The target was a DUF3168 domain-containing protein from Tepidamorphaceae.

Target sequence: MSAALALQAALFAALKADAPLAALVGTAVYDGAPQDGGFPHVTLADLASLDHSDTGGDGEEHFATFLVWSRDGGRRQALEILGAMTAVLDEAALSLTGHSLIDLRVERTEARRQSDGRTWRGLMRLRAVTEMA

Starting minibinder sequence: DRDVYALLDEIARVADEERKRLGLPAEPFDAAIKKIRAEIEKNGGEMSRRAMLRFLREFFNAARNSPDGEKYKIVHRKLTDLVYRFYQ

Predicted complex (target, then binder):
């Protein structure tokens, strides 16, 4: 299993298992944009992986972007969802199949109103460092 | 060339400042810093970003389940910031 796939699986497992987050979004945590997404929901919009090998072995650095979509719940709902996601993921000790998670951190979050004046987009940028187990 | 000993000195300084502010004991931090220094010396004055991050995580993983776990996470975050900036 690639480090990126193992990381994505672990991120989704952690988010979907969290009761506070489930109270906010139910099951609406998706890989990529849903075709018929209700609000609120969370998507993994991007996952980029870069080689991070050294003389001690193979490793990778990963950058993930999650998006939070809120409508009637506004900025507050977007911020509540981002906060619950941060509590789950920042500094988390996740198990990756075939890899070790060396670092996982939330780099930044933001919430911005979209041009339709009704939709709010939350953004969370994650950094992870992995190595072969 | 980058001076990994200078990085470790900065890590030690920031760790001491933050652990005092948060009311954490000195000994575990001093022991962790000594261990990292010995590893740098063993490797001829070299240490990769990933190796530095691994040593820091191993120390803080042991501490995160204590009653002070959230305080140790705060310190860990500040120290990894230094590592990322150094190895940019």
């Amino acid at each position: 299993m690639s480090a990126a796939l193992a990381l994505q699986a672990a991120l989704f497992a952690a988010l979907k298992a969290d009761a506070p987050l489930a109270a906010l979004v139910g099951t609406a945590v998706y890989d990529g944009a849903p075709q018929d997404g209700g609000f609120p929901h969370v998507t993994l919009a991007d996952l980029a992986s870069l080689d991070h090998s050294d003389t001690g072995g193979d490793g990778e650095e990963h950058f993930a972007t999650f998006l939070v979509w809120s409508r009637d719940g506004g900025r507050r709902q977007a911020l509540e969802i981002l906060g619950a996601m941060t509590a789950v993921l920042d500094e988390a000790a996740l198990s990756l199949t075939g890899h070790s998670l060396i670092d996982l951190r939330v780099e930044r979050t933001e919430a911005r109103r979209q041009s339709d004046g009704r939709t709010w987009r939350g953004l969370m940028r994650l950094r992870a460092v992995t190595e072969m187990a | 060339d980058r001076d990994v000993y200078a990085l470790l000195d900065e890590i030690a300084r920031v760790a001491d400042e933050e652990r005092k502010r948060l009311g954490l004991p000195a000994e575990p931090f001093d022991a962790a810093i000594k261990k990292i220094r010995a590893e740098i010396e063993k490797n001829g004055g070299e240490m990769s970003r990933r190796a530095m991050l691994r040593f820091l995580r191993e120390f803080f993983n042991a501490a995160r389940n204590s009653p002070d776990g959230e305080k140790y996470k705060i310190v860990h975050r500040k120290l990894t910031d230094l590592v990322y900036r150094f190895y940019q």

All structures and binding outcomes described here were computed, and none was measured.

Round 1 applied Leu53Met/Lys73Leu to the starting binder, the first reference. Leu53, on helix 3, grazed the target's Ile102 and Val129, and Lys73, on helix 4, lay against target Glu91. The pair was predicted to impair binding and was dropped. Met53 settled against target Asp103 and Val129, but Leu73 hardly reached Glu91, and binder Thr80 lost its hydrogen bond to target Arg105. Removing a positive charge beside Glu91 may have hurt, though neither mutation was tested alone.

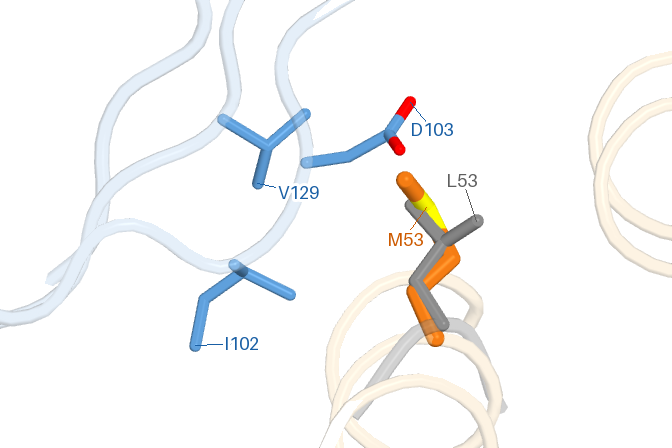
Leu53Met beside target Ile102, Asp103 and Val129, with the old side chain in gray, the new one in orange and target residues in blue. Dashes in these pictures mark polar contacts in a single prediction; some don't hold up in repeat predictions, and the text doesn't count them.

Round 2 tried Glu39Ala/Arg49Lys/Arg50Leu/Arg57Ser. Glu39, on helix 2, had no lasting target contact. On helix 3, Arg49 hydrogen-bonded to target His52 and paired with Glu61, Arg50 formed salt bridges with target Asp54 and Glu131, and Arg57 reached the target backbone at Ala92 and Leu101. Predicted binding was improved, and this design became the reference. Lys49 kept the Glu61 bridge, Leu50 rested against His52, Asp54 and Glu131, and Ser57 hydrogen-bonded to the backbone of target Ile102. Binder Leu53 and Tyr84 both gained packing against target Val129. A closer fit may have outweighed the lost salt bridges, but no single mutation could be credited.

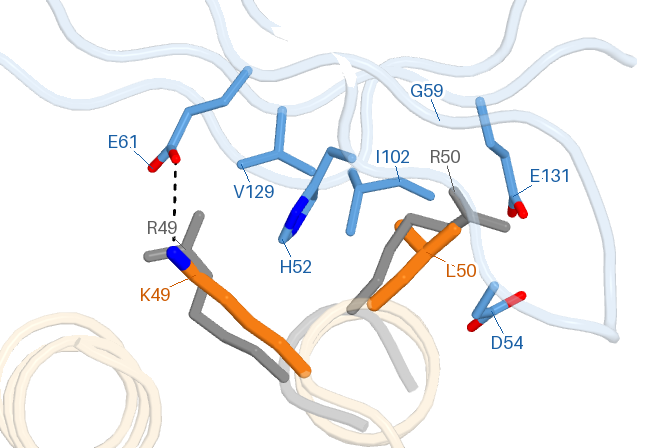
Arg50Leu and Arg49Lys near target His52, Asp54, Glu61 and Glu131.

Round 3 made Lys49His/Leu50Ile/Ala51Gln/Ser57Val, all on helix 3. Lys49 had paired with target Glu61, Leu50 had touched target His52, Asp54 and Glu131, the Ala51 backbone had hydrogen-bonded to Asp54, and Ser57 had bonded to target Ile102. The calculation disfavored the set. His49 lacked the salt bridge, Ile50 shifted toward target Gly59 and Val129, Gln51 made no stable contact, and Val57 kept only its packing. The loss of polar contacts along the helix was a plausible cause.

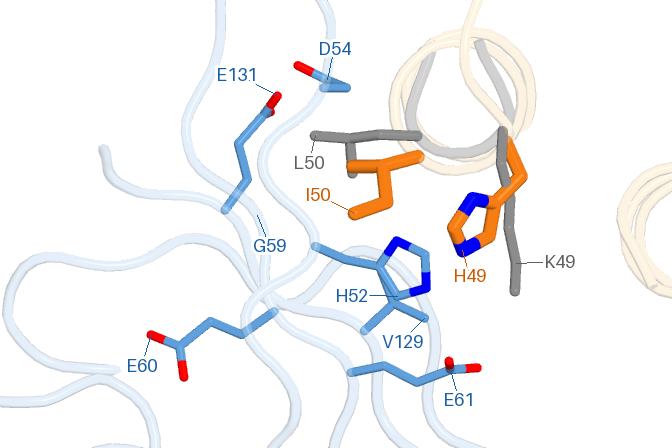
Leu50Ile and Lys49His near target His52, Gly59, Glu61 and Val129.

Round 4, Lys49Arg/Leu50Arg/Ser57Arg/Asp68Glu, restored the starting arginines in place of residues that touched target His52, Asp54, Glu61, Ile102 and Glu131. Asp68, in a binder loop, had no regular partner on the target. The variant was predicted to bind more weakly. The arginines recovered most of their original contacts and Glu68 made none, while binder Tyr84 came off target Val129. This mirrored round 2 and suggested that the long side chains together cost more in fit than their polar contacts returned.

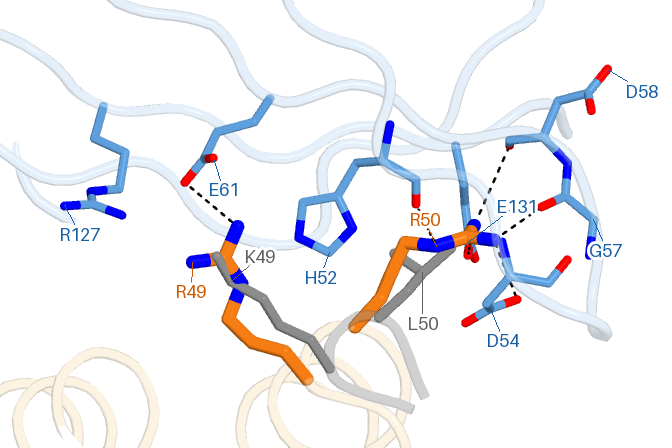
Leu50Arg and Lys49Arg near target His52, Asp54, Glu61 and Glu131.

Round 5 introduced Arg77Pro in helix 4. Arg77 had formed a salt bridge with target Asp90, hydrogen-bonded to the backbone of target Val106 and lain along target Arg105 despite their like charges. Predicted binding was reduced. Pro77 touched target Glu91 and Arg105 but replaced neither polar interaction, and binder His76 and Thr80 lost their hydrogen bonds to those same residues. Proline lacks a backbone amide hydrogen, so it probably disturbed the helix as well as removing a useful charge.

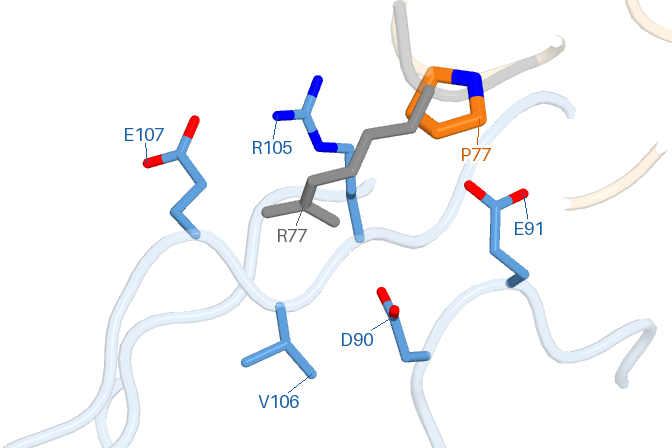
Arg77Pro among target Asp90, Glu91, Arg105 and Val106.

In round 6, Leu50Lys/Arg77His replaced the leucine lying against target His52, Asp54 and Glu131 and the arginine paired with target Asp90. The combination was predicted to impair binding. Lys50 gained salt bridges to Asp54 and Glu131, whereas His77 hydrogen-bonded to target Arg105 but reached neither Asp90 nor Val106. Binder Ser57 also lost its packing against target Ile102. Histidine, shorter and mostly neutral, was probably a poor substitute at 77, although Lys50 may have shared the blame.

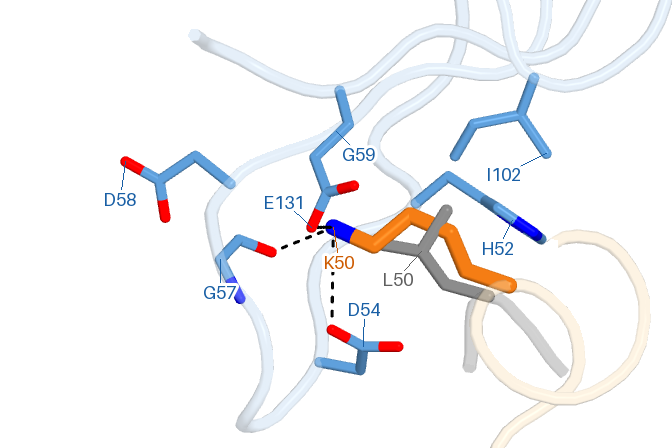
Leu50Lys near target His52, Asp54, Gly57 and Glu131.

Round 7 tested Ala51Ser, at a helix 3 position whose backbone hydrogen-bonded to target Asp54. Predicted binding was essentially unchanged, so the reference kept alanine. Ser51 retained the backbone bond and added one from its hydroxyl to the same aspartate. That bond may simply have replaced equally good ones with water.

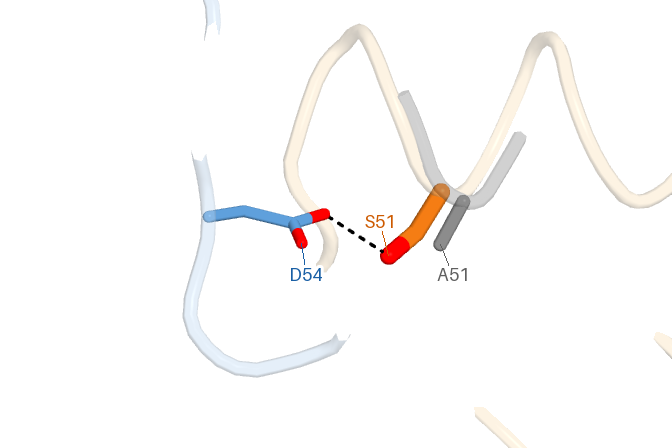
Ala51Ser beside target Asp54.

Round 8 reversed a charge on helix 3 with Arg64Glu. Arg64 had hydrogen-bonded to the backbone of target Glu91 and leaned on Ala93. The mutant was predicted to bind far more weakly. Glu64 lost those contacts and placed its negative charge near Glu91. Glutamate cannot donate a hydrogen bond to a backbone carbonyl, and that loss together with repulsion likely explained the large penalty.

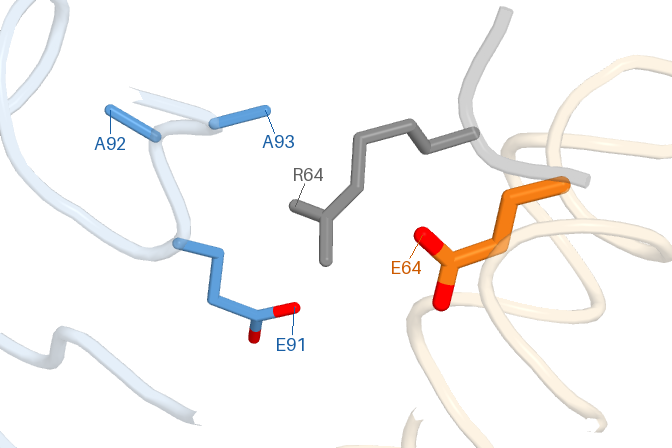
Arg64Glu beside target Glu91, Ala92 and Ala93.

Round 9 made Lys73Arg/Arg77Phe on helix 4, where Lys73 had touched target Glu91 and Arg77 had engaged target Asp90, Arg105 and Val106. The calculation strongly disfavored the pair. Arg73 took over the salt bridge to Asp90, while Phe77 lay against Glu91 and Arg105 with no bond to Val106. Supplying the bridge from another position apparently could not make up for an uncharged ring at 77, though the two effects were not separated.

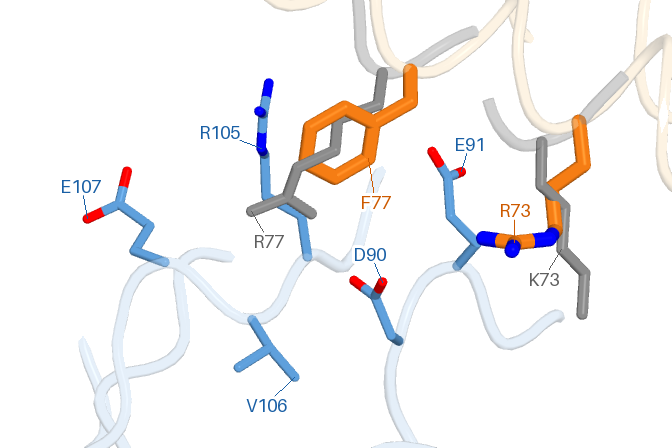
Arg77Phe and Lys73Arg near target Asp90, Glu91, Arg105 and Val106.

Round 10 tried Ser57Tyr. The serine had touched target Ile102 and hydrogen-bonded to its backbone. The mutation was predicted to leave binding about the same and was not retained. Tyr57 kept the packing without the hydrogen bond, suggesting that the site had room for a ring and that the bond was either dispensable or offset by the larger surface.

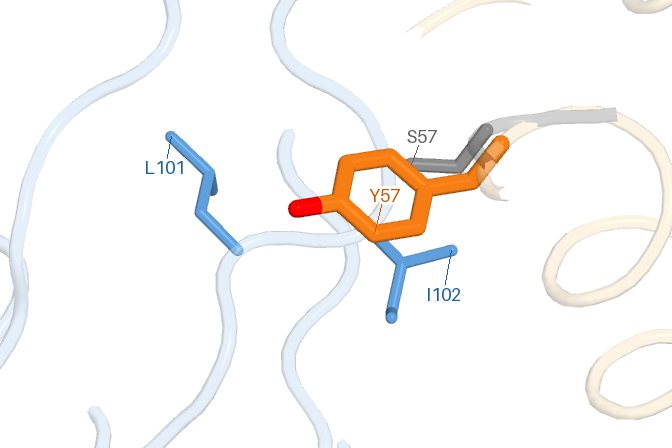
Ser57Tyr beside target Leu101 and Ile102.

Round 11 combined Leu50Lys/Arg54Leu/Arg77Glu/Tyr84Glu. Leu50 had touched target His52, Asp54 and Glu131, while Arg54 and Arg77 had paired with target Glu131 and Asp90, respectively. Tyr84 had hydrogen-bonded to target Asp103 and rested on Arg105, Arg127 and Val129. Predicted binding was greatly reduced. The variant could not be placed reliably on the target, so its contacts were unknown. Removing both arginines and the aromatic ring probably undermined helices 3 and 4 at once.

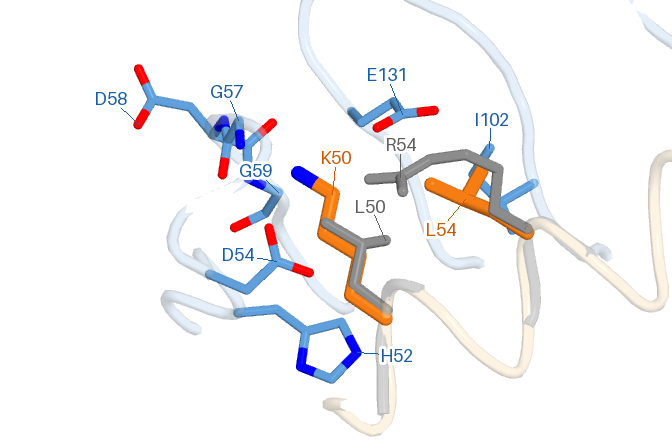
Leu50Lys and Arg54Leu, with the variant laid onto the reference pose, near target His52, Asp54, Ile102 and Glu131.

Round 12 tested Lys49Arg/Arg54Gln/Arg64Lys/His76Leu. Lys49 and Arg54 had formed salt bridges with target Glu61 and Glu131, respectively, and Arg64 and His76 had both hydrogen-bonded to target Glu91. The set was predicted to impair binding severely. No dependable complex emerged. Losing the charge at 54 while altering both hydrogen-bond partners of Glu91 might explain this, but the individual costs remained unknown.

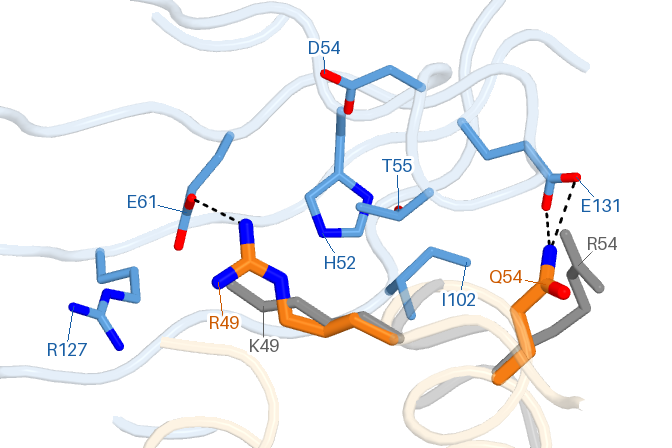
Lys49Arg and Arg54Gln with target His52, Glu61, Arg127 and Glu131.

Round 13 made Phe60Leu at a helix 3 position with no persistent target contact. The mutant was predicted to bind more tightly and became the reference. Leu60 only brushed target Glu91, too little to explain the gain. The smaller side chain may have helped the binder's own helices settle together.

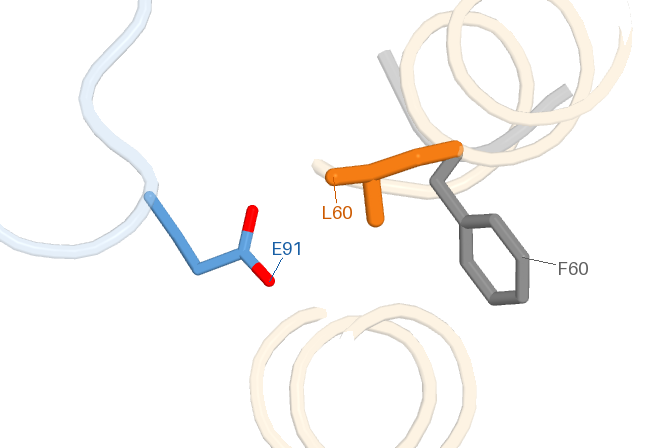
Phe60Leu near target Glu91.

Round 14 applied Leu53Asn/Lys73Arg to the new reference, in which Leu53 sat against target Val129 and Lys73 against target Glu91. Predicted binding was sharply reduced, and the binder's placement became uncertain. Polar asparagine was probably a poor partner for the nonpolar valine. However, Lys73Arg had also been part of the large loss in round 9 and could not be assumed harmless.

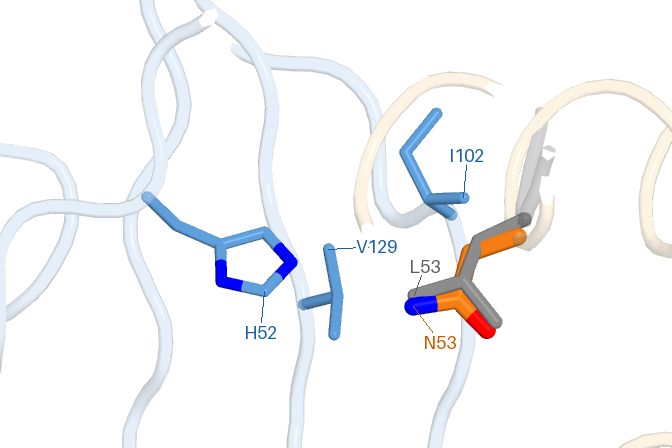
Leu53Asn with target His52, Ile102 and Val129.

In round 15, Arg54Leu/Leu60Glu changed the arginine paired with target Glu131 and the leucine at the edge of target Glu91. The variant was predicted to bind much more weakly, with no trustworthy arrangement to inspect. Leucine could not form the salt bridge, and a glutamate at 60 might have repelled Glu91 or upset the binder's fold. Either could have caused the loss.

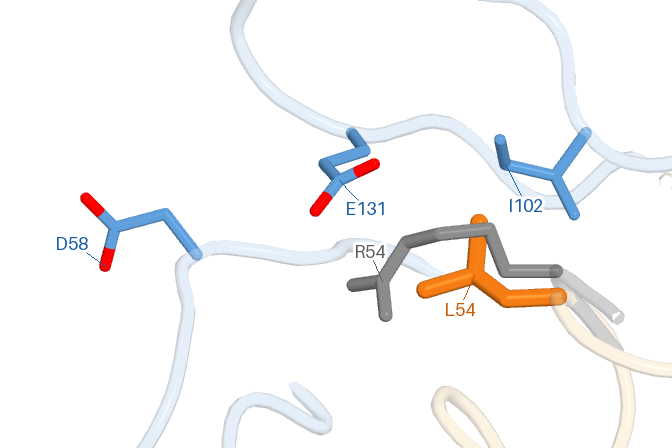
Arg54Leu with target Asp58, Ile102 and Glu131.

Round 16 tried Lys49Arg/His76Phe. Lys49 had touched target His52 and paired with Glu61, and His76 had hydrogen-bonded to target Glu91. The pair was disfavored by the calculation. Arg49 kept the salt bridge but left His52, while Phe76 lay against target Glu91 and Asp103 without a hydrogen bond. A nonpolar ring probably suited those acidic residues less well than histidine, although the change at 49 may have contributed.

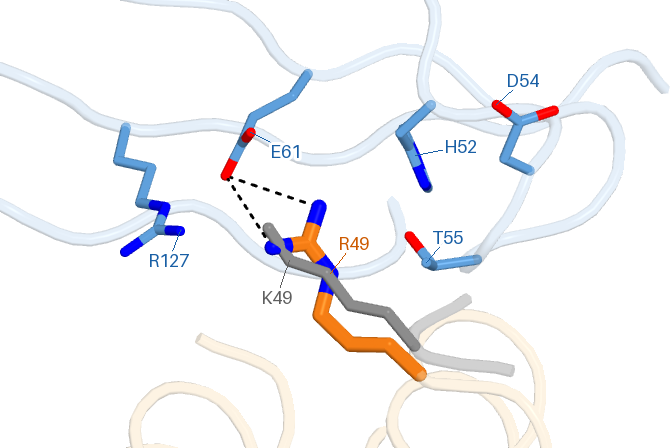
Lys49Arg near target His52, Glu61 and Arg127.

Round 17 introduced Phe86His near the end of helix 4, where the phenylalanine had no sustained contact with the target. The calculation showed no clear preference, and the reference stood. His86 also stayed clear of the target, which likely explained the indifference. A new backbone hydrogen bond between binder Arg77 and target Glu91 brought no evident benefit.

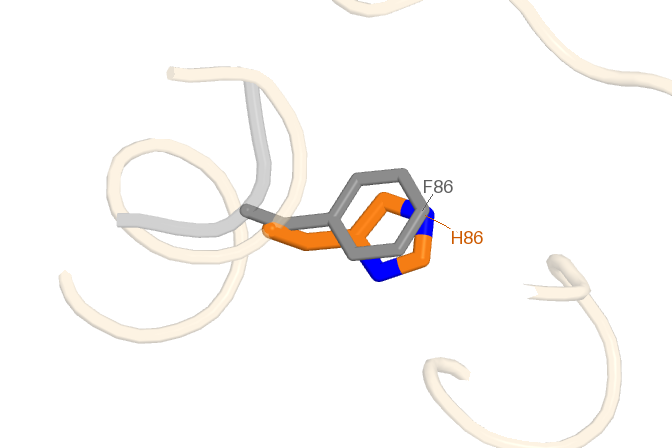
Phe86His, with no target residue close enough to be drawn.

Round 18 made Tyr5Leu/Arg77Lys. Tyr5, on helix 1, had no stable target contact, whereas Arg77 engaged target Asp90, Arg105 and Val106. The pair was predicted to improve binding and was carried forward. Lys77 preserved the Asp90 salt bridge and the Val106 hydrogen bond, and added packing against Asp90 and backbone hydrogen bonds with target Glu91 and Arg105. Lysine seemed to supply the same charge with a better fit, but Leu5, though outside the interface, could have helped through the fold.

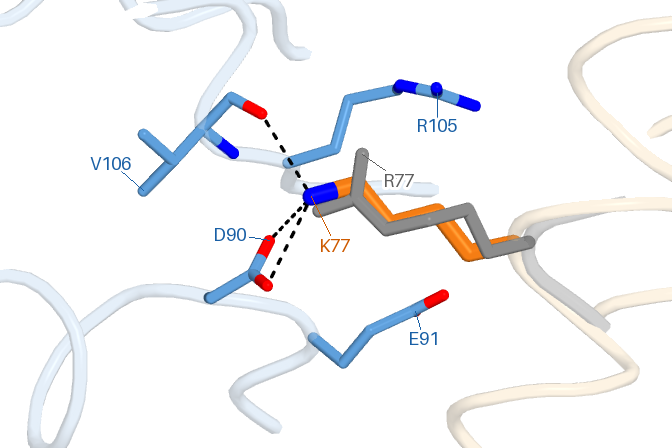
Arg77Lys among target Asp90, Glu91, Arg105 and Val106.

The round 18 design was the best overall and was predicted to bind far more tightly than the start, with a confidently modelled interface. It carried Tyr5Leu/Glu39Ala/Arg49Lys/Arg50Leu/Arg57Ser/Phe60Leu/Arg77Lys.

Final sequence: DRDVLALLDEIARVADEERKRLGLPAEPFDAAIKKIRAAIEKNGGEMSKLAMLRFLSEFLNAARNSPDGEKYKIVHKKLTDLVYRFYQ

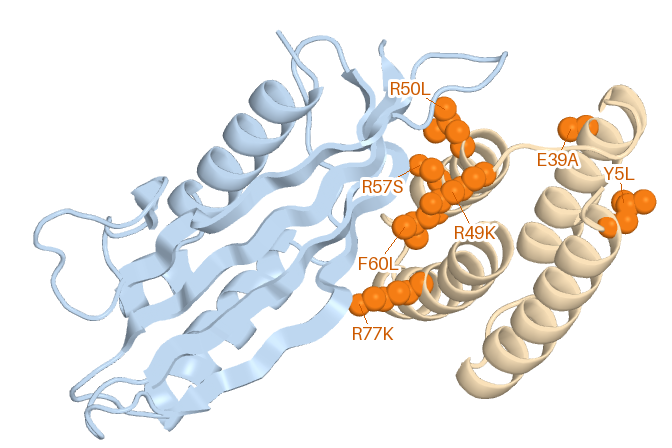
The final complex, with the target in pale blue, the binder in pale orange and side chains that differ from the start as orange spheres.

The predictions favored a binder whose helices 3 and 4 met the target's acidic residues with positive charges and hydrogen-bond donors. The clearest evidence concerned target Asp90 and Glu91, where the preferred design placed arginine at 64 and a flexible cation at 77, supported by Lys73 and His76. Elsewhere, binder Lys49 and Arg54 paired with target Glu61 and Glu131, and binder Thr80 and Asp81, never mutated, held target Arg105. Binder Leu53 and Tyr84 supplied nonpolar surface against target Val129, with the tyrosine also bonding to target Asp103. Leucine was favored at 60 on its own and at 50 in combination, while 51, 57 and 86 each tolerated a substitution.

The calculation disfavored glutamate at 64 and every variant without a positive charge at 77. In combinations only, it also disfavored replacing Leu53, Arg54, Lys73, His76 or Tyr84, or restoring arginine at 49, 50 and 57. Extra polar contacts did not reliably improve predicted binding, and designs with added salt bridges at 50 were predicted to bind more weakly than those with leucine there.